The target, a serine-type D-Ala-D-Ala carboxypeptidase: MADRRLQYADEITLARIELMHPKIREEVREIYLQINTALPKGVRLRLSQTLRTFKEQDELFNKRPKVTNAKGGQSIHNYGLAFDIVILYDKDSNGSFETASWALDINFMKVVNFFKSKGWTWGGDWKSFKDYPHFEKTFGNTWQSLIVKKSAKDSNGNYYVIL

The starting 75-residue minibinder: RYALTIAKAELESGENIVYDEETGRYELTVLMPDPFSTKINDRIEITVYFELDEDGNVLDPVDEDGNPVELTILQ

The binder's first strand paired with the target backbone at Ala100 and Trp102, and several binder side chains gathered around that tryptophan. A binder loop reached toward target Arg16, Gln49 and Glu56. All structures and outcomes here were computed, with each verdict resting on a predicted interface and no experiment.

## Design 1: positions 36 and 70

The first substitutions were Phe36 to Asn and Glu70 to Asn. Phe36 had rested against target Glu98 and Ala100, while Glu70 formed a salt bridge with target Lys91. Predicted binding was about unchanged, and the start remained the parent sequence. Asn36 only grazed target Arg46 and Asn70 had no lasting partner, but new packing on target Lys63 and Pro65 may have compensated.

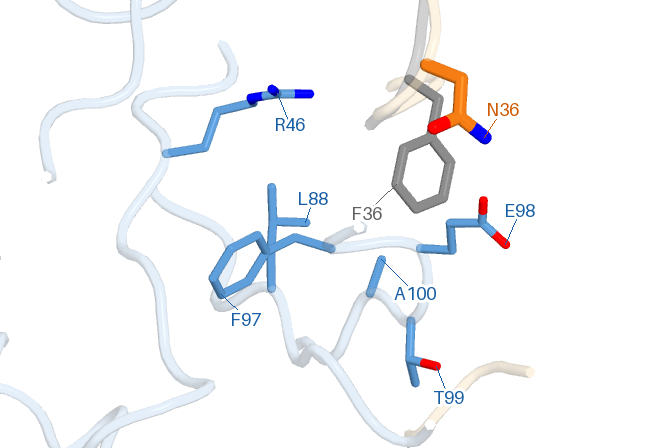
Phe36 (gray, old) to Asn (orange, new), with target Arg46, Glu98 and Ala100 in blue. Dashes in these pictures mark polar contacts in a single prediction; the text goes by what most predictions agree on, which may be fewer bonds.

## Design 2: positions 5 and 33

Thr5 to Ser trimmed a residue touching target Leu104, and Pro33 to Asp replaced one brushing target Gln49 and Trp102. Predicted affinity increased, and both were carried forward. Ser5 kept the hydrogen bond to the Leu104 backbone. Asp33 added one to target Ser48, possibly outweighing repulsion from target Asp84, though neither substitution was tested alone.

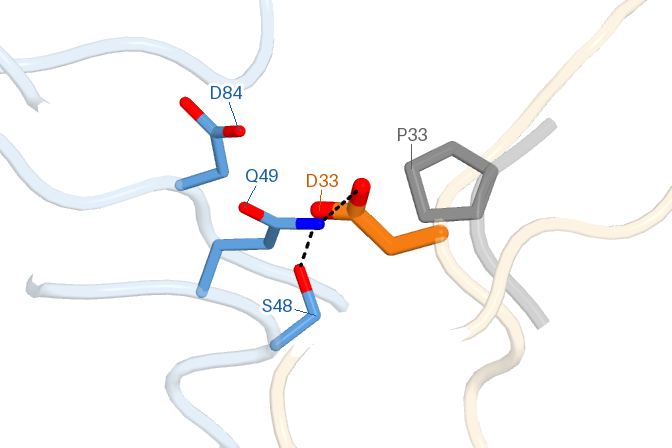
Pro33 to Asp beside target Ser48, Gln49 and Asp84.

## Design 3: positions 70 and 74

Glu70 to Asn was paired with Leu74 to Phe, at contacts with target Lys91 and Leu104 respectively. The design was predicted to bind worse and was dropped. Phe74 lay against target Ser128 and Phe129, which apparently did not make up for the missing salt bridge and reduced packing on target Trp102.

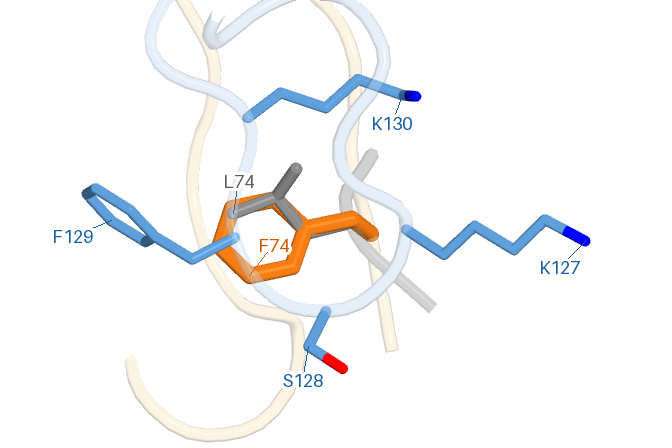
Leu74 to Phe near target Ser128 and Phe129, with the old binder overlaid on the new pose.

## Design 4: positions 3 and 33

Ala3 to Phe enlarged a strand-pairing residue facing target Ser101, while Asp33 to Pro replaced the partner of target Ser48. A predicted loss left the parent sequence in place. The binder shifted, and positions 1 and 3 lost their backbone bonds to the target, suggesting that the ring did not fit.

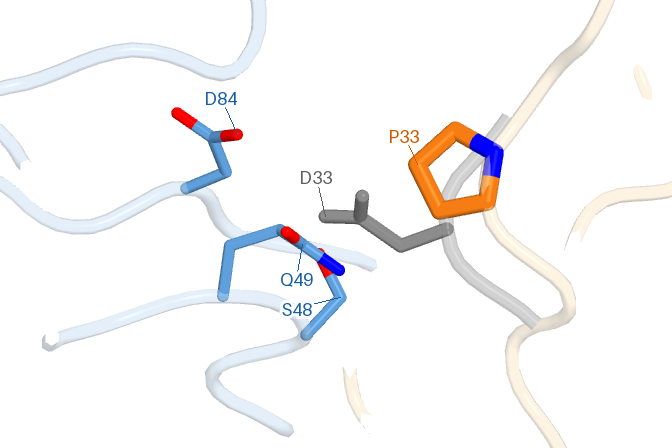
Asp33 to Pro with target Ser48, Gln49 and Asp84.

## Design 5: positions 2 and 3

Tyr2 to Ala removed a ring lying on target Ala100 and Trp102, and Ala3 to Ile added bulk beside target Ser101. The pair was predicted to destabilize the complex greatly and was discarded. No reliable pose emerged, so lost packing and crowding were only plausible causes.

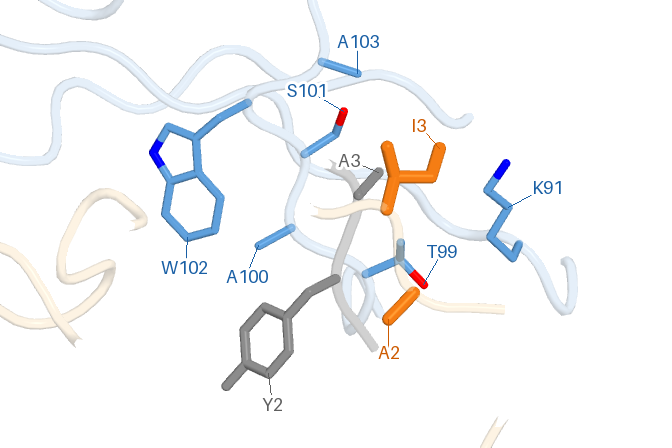
Tyr2 to Ala and Ala3 to Ile, overlaid on the earlier pose, near target Ala100, Ser101 and Trp102.

## Design 6: positions 40 and 46

Ile40 to Asp came with Ile46 to Met. Ile40 had skimmed target residues Ser48 through Leu51, and Ile46 had touched target Trp102. Predicted affinity decreased sharply, so neither was kept. The binder could not be placed with confidence; a charge near the target's leucines, or altered packing on Trp102, may have been costly.

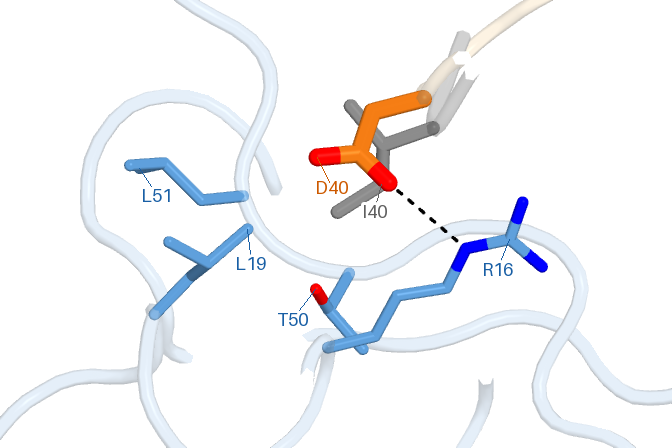
Ile40 to Asp near target Arg16, Leu19, Thr50 and Leu51.

## Design 7: positions 40 and 72

Ile40 to His changed the same lightly engaged residue, and Thr72 to Val changed one without a steady target contact. The design was about level by the score, and the parent sequence stood. His40 met target Arg16, Leu19 and Leu51 and hydrogen-bonded to the target Thr50 backbone, gains perhaps offset by contacts lost along the binder's first strand.

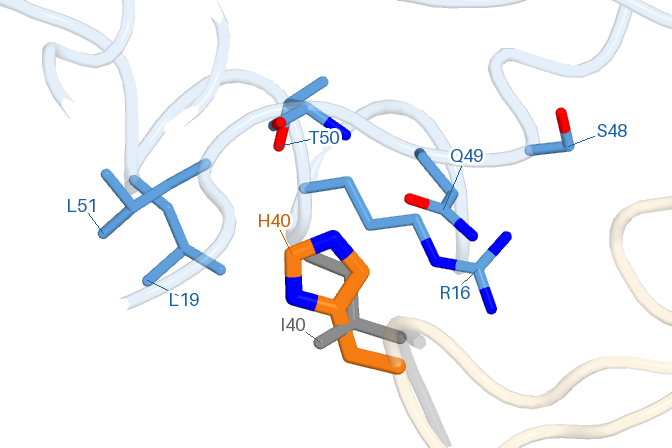
Ile40 to His among target Arg16, Leu19, Thr50 and Leu51.

## Design 8: positions 1 and 2

Arg1 to Gln replaced a residue salt-bridged to target Asp92, and Tyr2 to Val shrank the side chain over target Ala100 and Trp102. The predicted loss was large, and both were dropped. No dependable pose was found, though the strand's end may have needed the charge, the ring or both.

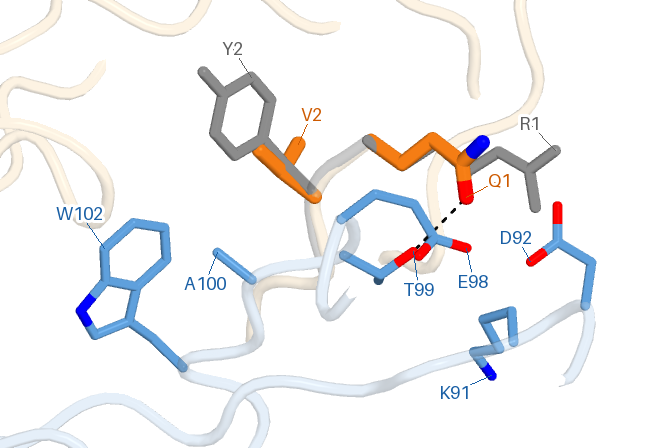
Arg1 to Gln and Tyr2 to Val near target Asp92, Ala100 and Trp102.

## Design 9: positions 7 and 40

Ala7 to Asp and Ile40 to Leu altered two residues with little or no target contact. Together they were predicted to stabilize the complex, and both entered the parent sequence. Asp7 hydrogen-bonded to target Tyr132, while Leu40 settled against target Arg16 and Leu19. Either the new polar anchor or leucine's different branching could have explained the gain.

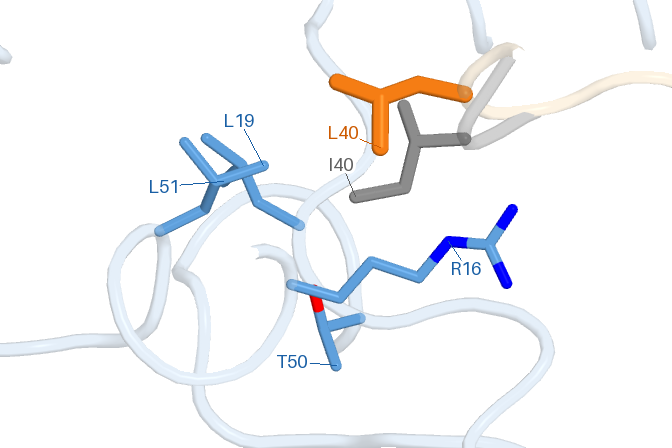
Ile40 to Leu beside target Arg16 and Leu19.

## Design 10: positions 1 and 41

Arg1 to His was combined with Asn41 to Lys. Arg1 had engaged target Lys91 and Glu98 through Ala100; Asn41 had hydrogen-bonded to target Gln49 and Glu56. Far inferior by the score, the design was set aside. Lys41 formed a salt bridge with Glu56, seemingly too little to replace the hydrogen bonds lost to target Gln49, Glu98 and Thr99.

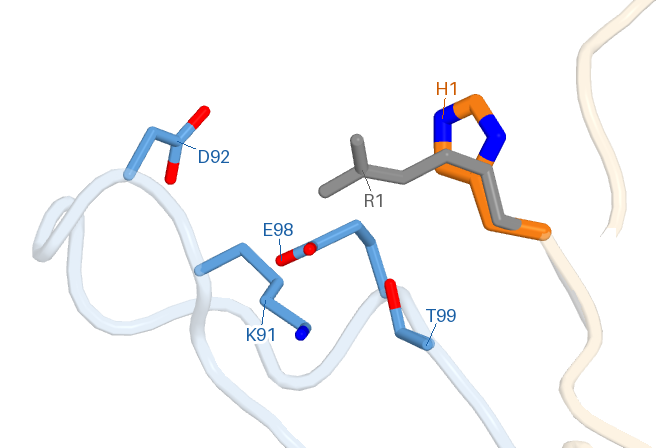
Arg1 to His with target Lys91, Asp92, Glu98 and Thr99.

## Design 11: positions 7 and 70

Asp7 to Glu lengthened the partner of target Tyr132, and Glu70 to Arg reversed the charge facing target Lys91. Predicted affinity decreased, and neither was retained. Glu7 preserved its hydrogen bond, making the broken salt bridge the likelier cause, although binder Arg1 also lost contacts.

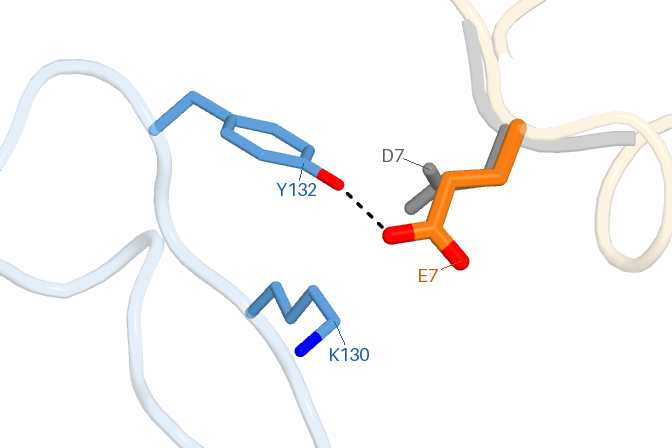
Asp7 to Glu near target Lys130 and Tyr132.

## Design 12: positions 3 and 70

Ala3 to Ser added a hydroxyl beside target Ser101, while Glu70 to Tyr replaced the partner of target Lys91. This design was predicted to bind far worse and was dropped. Ser3 kept the strand pairing and hydrogen-bonded to Ser101, but Tyr70 found no stable contact. The lost salt bridge did not readily explain so large a decline.

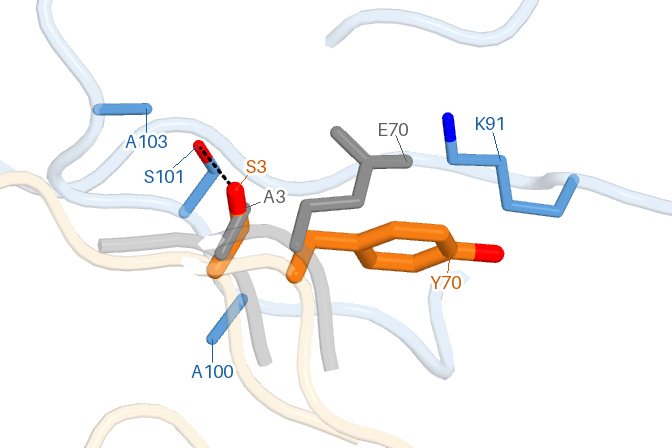
Ala3 to Ser and Glu70 to Tyr with target Ser101 and Lys91.

## Design 13: positions 4 and 46

Leu4 to Ile and Ile46 to Lys changed two residues resting on target Trp102. A large predicted loss ruled the pair out. Neither new side chain held onto the target, and binder Tyr2 also left the tryptophan, suggesting that the hydrophobic cluster had loosened.

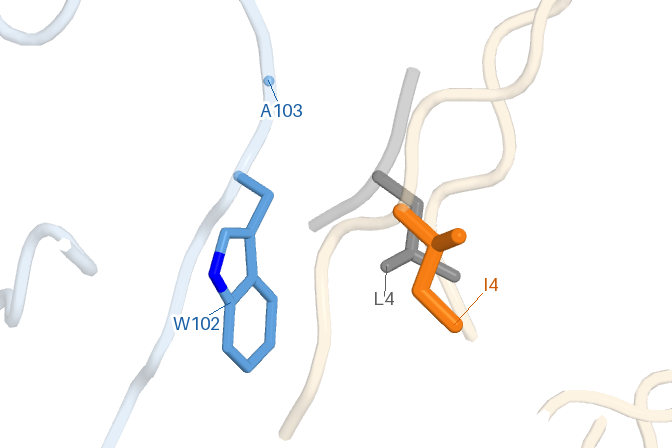
Leu4 to Ile beside target Trp102 and Ala103.

## Design 14: positions 1 and 33

Arg1 to Tyr replaced a residue touching target Lys91 and Thr99, and Asp33 to Glu extended the partner of target Ser48. Predicted affinity decreased steeply, leaving the parent sequence unchanged. Glu33 gained a salt bridge with target Arg52 but pressed against the like-charged target Asp84. Tyr1 lacked arginine's Lys91 contact and Thr99 hydrogen bond, so either substitution could have been responsible.

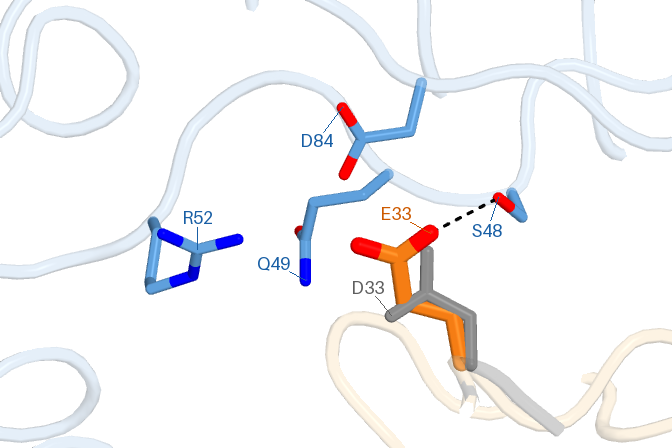
Asp33 to Glu among target Ser48, Arg52 and Asp84.

## Design 15: positions 3 and 36

Ala3 to Trp, facing target Ser101, accompanied Phe36 to Asn, where the ring had covered target Glu98 through Ala100. The pair was predicted to destabilize the complex severely and was rejected. The pose was uncertain, but Asn36 had been tolerated in design 1, pointing toward bulk at position 3.

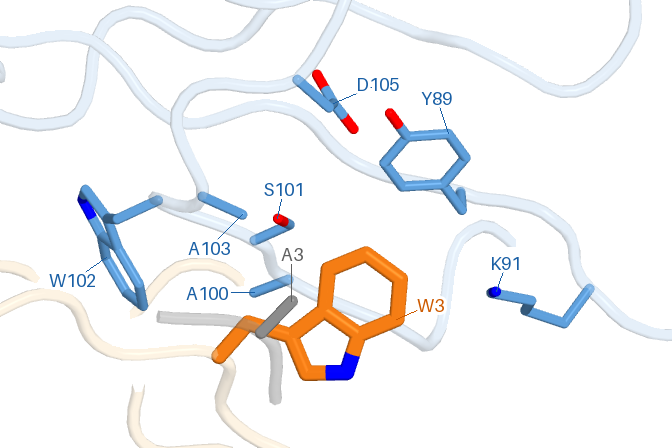
Ala3 to Trp near target Tyr89, Lys91 and Ser101.

## Design 16: positions 4 and 37

Leu4 to Thr altered a contact with target Trp102, and Ser37 to Leu changed a residue whose backbone bonded to target Arg16. The result was far inferior by the score and was not kept. Without a trustworthy pose, thinner tryptophan packing and a disturbed loop remained conjectures.

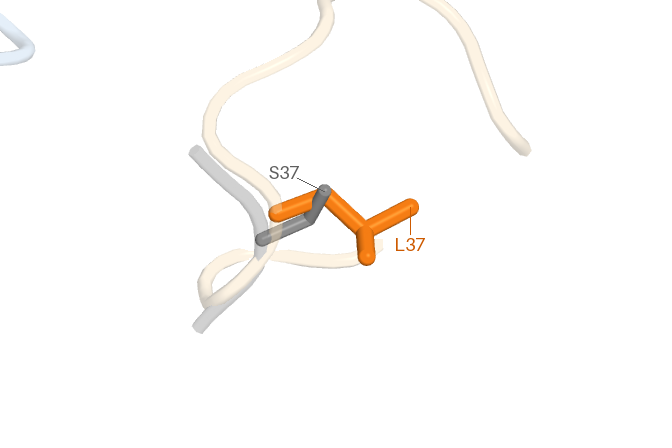
Ser37 to Leu, with no target residue near enough to draw.

## Design 17: positions 33 and 41

Asp33 to Pro and Asn41 to Tyr replaced residues hydrogen-bonded to the target, the first to Ser48 and the second to Gln49 and Glu56. Predicted to bind better, this design became the parent sequence. Pro33 nestled against Ser48 and Gln49 without placing a charge near target Asp84. Tyr41 lay along target Arg52 and Glu56 and bonded to the target Leu51 backbone. Its reach plausibly helped, though its effect was not isolated.

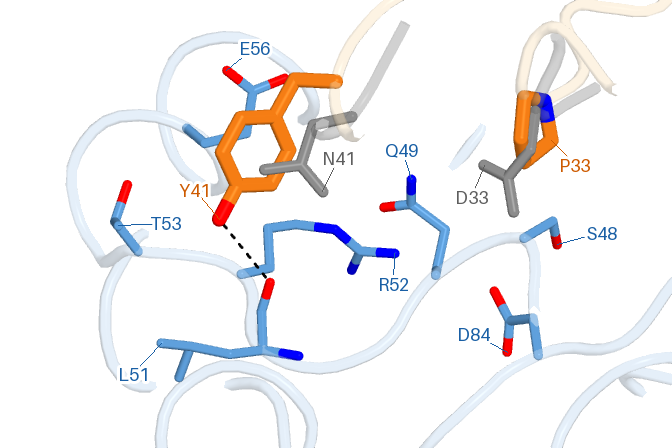
Asn41 to Tyr and Asp33 to Pro with target Ser48, Leu51, Arg52 and Glu56.

## Design 18: positions 41 and 43

Tyr41 to Ser removed that ring, and Arg43 to Lys changed a residue contacting target Gln49 and Leu60. The predicted loss was large, and neither was adopted. Ser41 touched only target Glu56, while Lys43 kept Leu60 but lacked arginine's hydrogen bond to Gln49. Both shorter side chains probably fell short of their former partners.

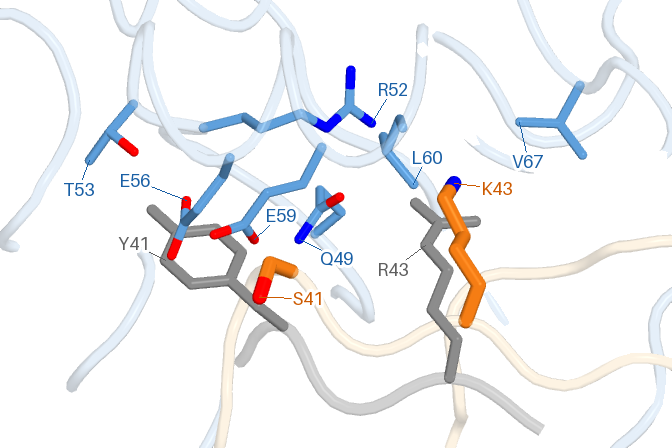
Tyr41 to Ser and Arg43 to Lys near target Gln49, Arg52, Glu56 and Leu60.

## The resulting binder

Design 17 was the best overall, predicted to bind far better than the start. It carried Thr5 to Ser, Ala7 to Asp, Ile40 to Leu and Asn41 to Tyr, with Pro33 restored.

Its sequence: RYALSIDKAELESGENIVYDEETGRYELTVLMPDPFSTKLYDRIEITVYFELDEDGNVLDPVDEDGNPVELTILQ

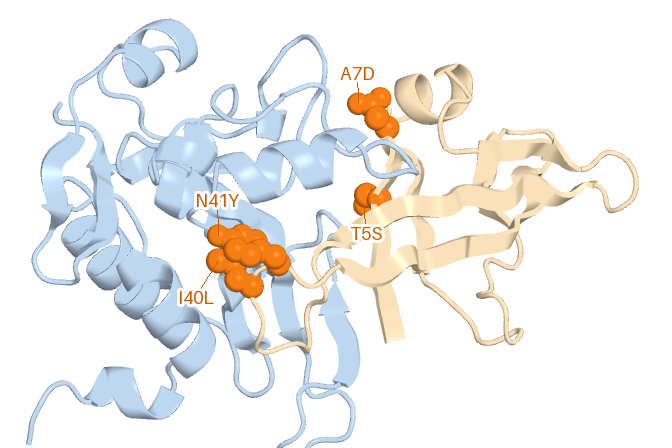
The final complex, with the target pale blue, the binder pale orange and substituted side chains as orange spheres.

## What the predictions favored

The predictions favored a first strand paired with target Glu98 through Trp102, carrying arginine at position 1, tyrosine at 2 and a small alanine at 3. Nonpolar binder residues Leu4, Met32, Pro35 and Ile46 surrounded target Trp102, while Ser5 and Asp7 supplied hydrogen bonds to target Leu104 and Tyr132. Around the binder loop, the preferred combination was uncharged Pro33, aliphatic Leu40 against target Arg16, and aromatic Tyr41 reaching the target Leu51 backbone.

Predicted losses argued against bulk at binder position 3 and against replacing Arg1, Tyr2, Leu4 or Ile46, or shortening Tyr41 and Arg43 together. Replacing binder Glu70 never accompanied a predicted gain, although its salt bridge was absent from the final model. Because substitutions came in pairs, these preferences were better supported as combinations than as rules for single residues.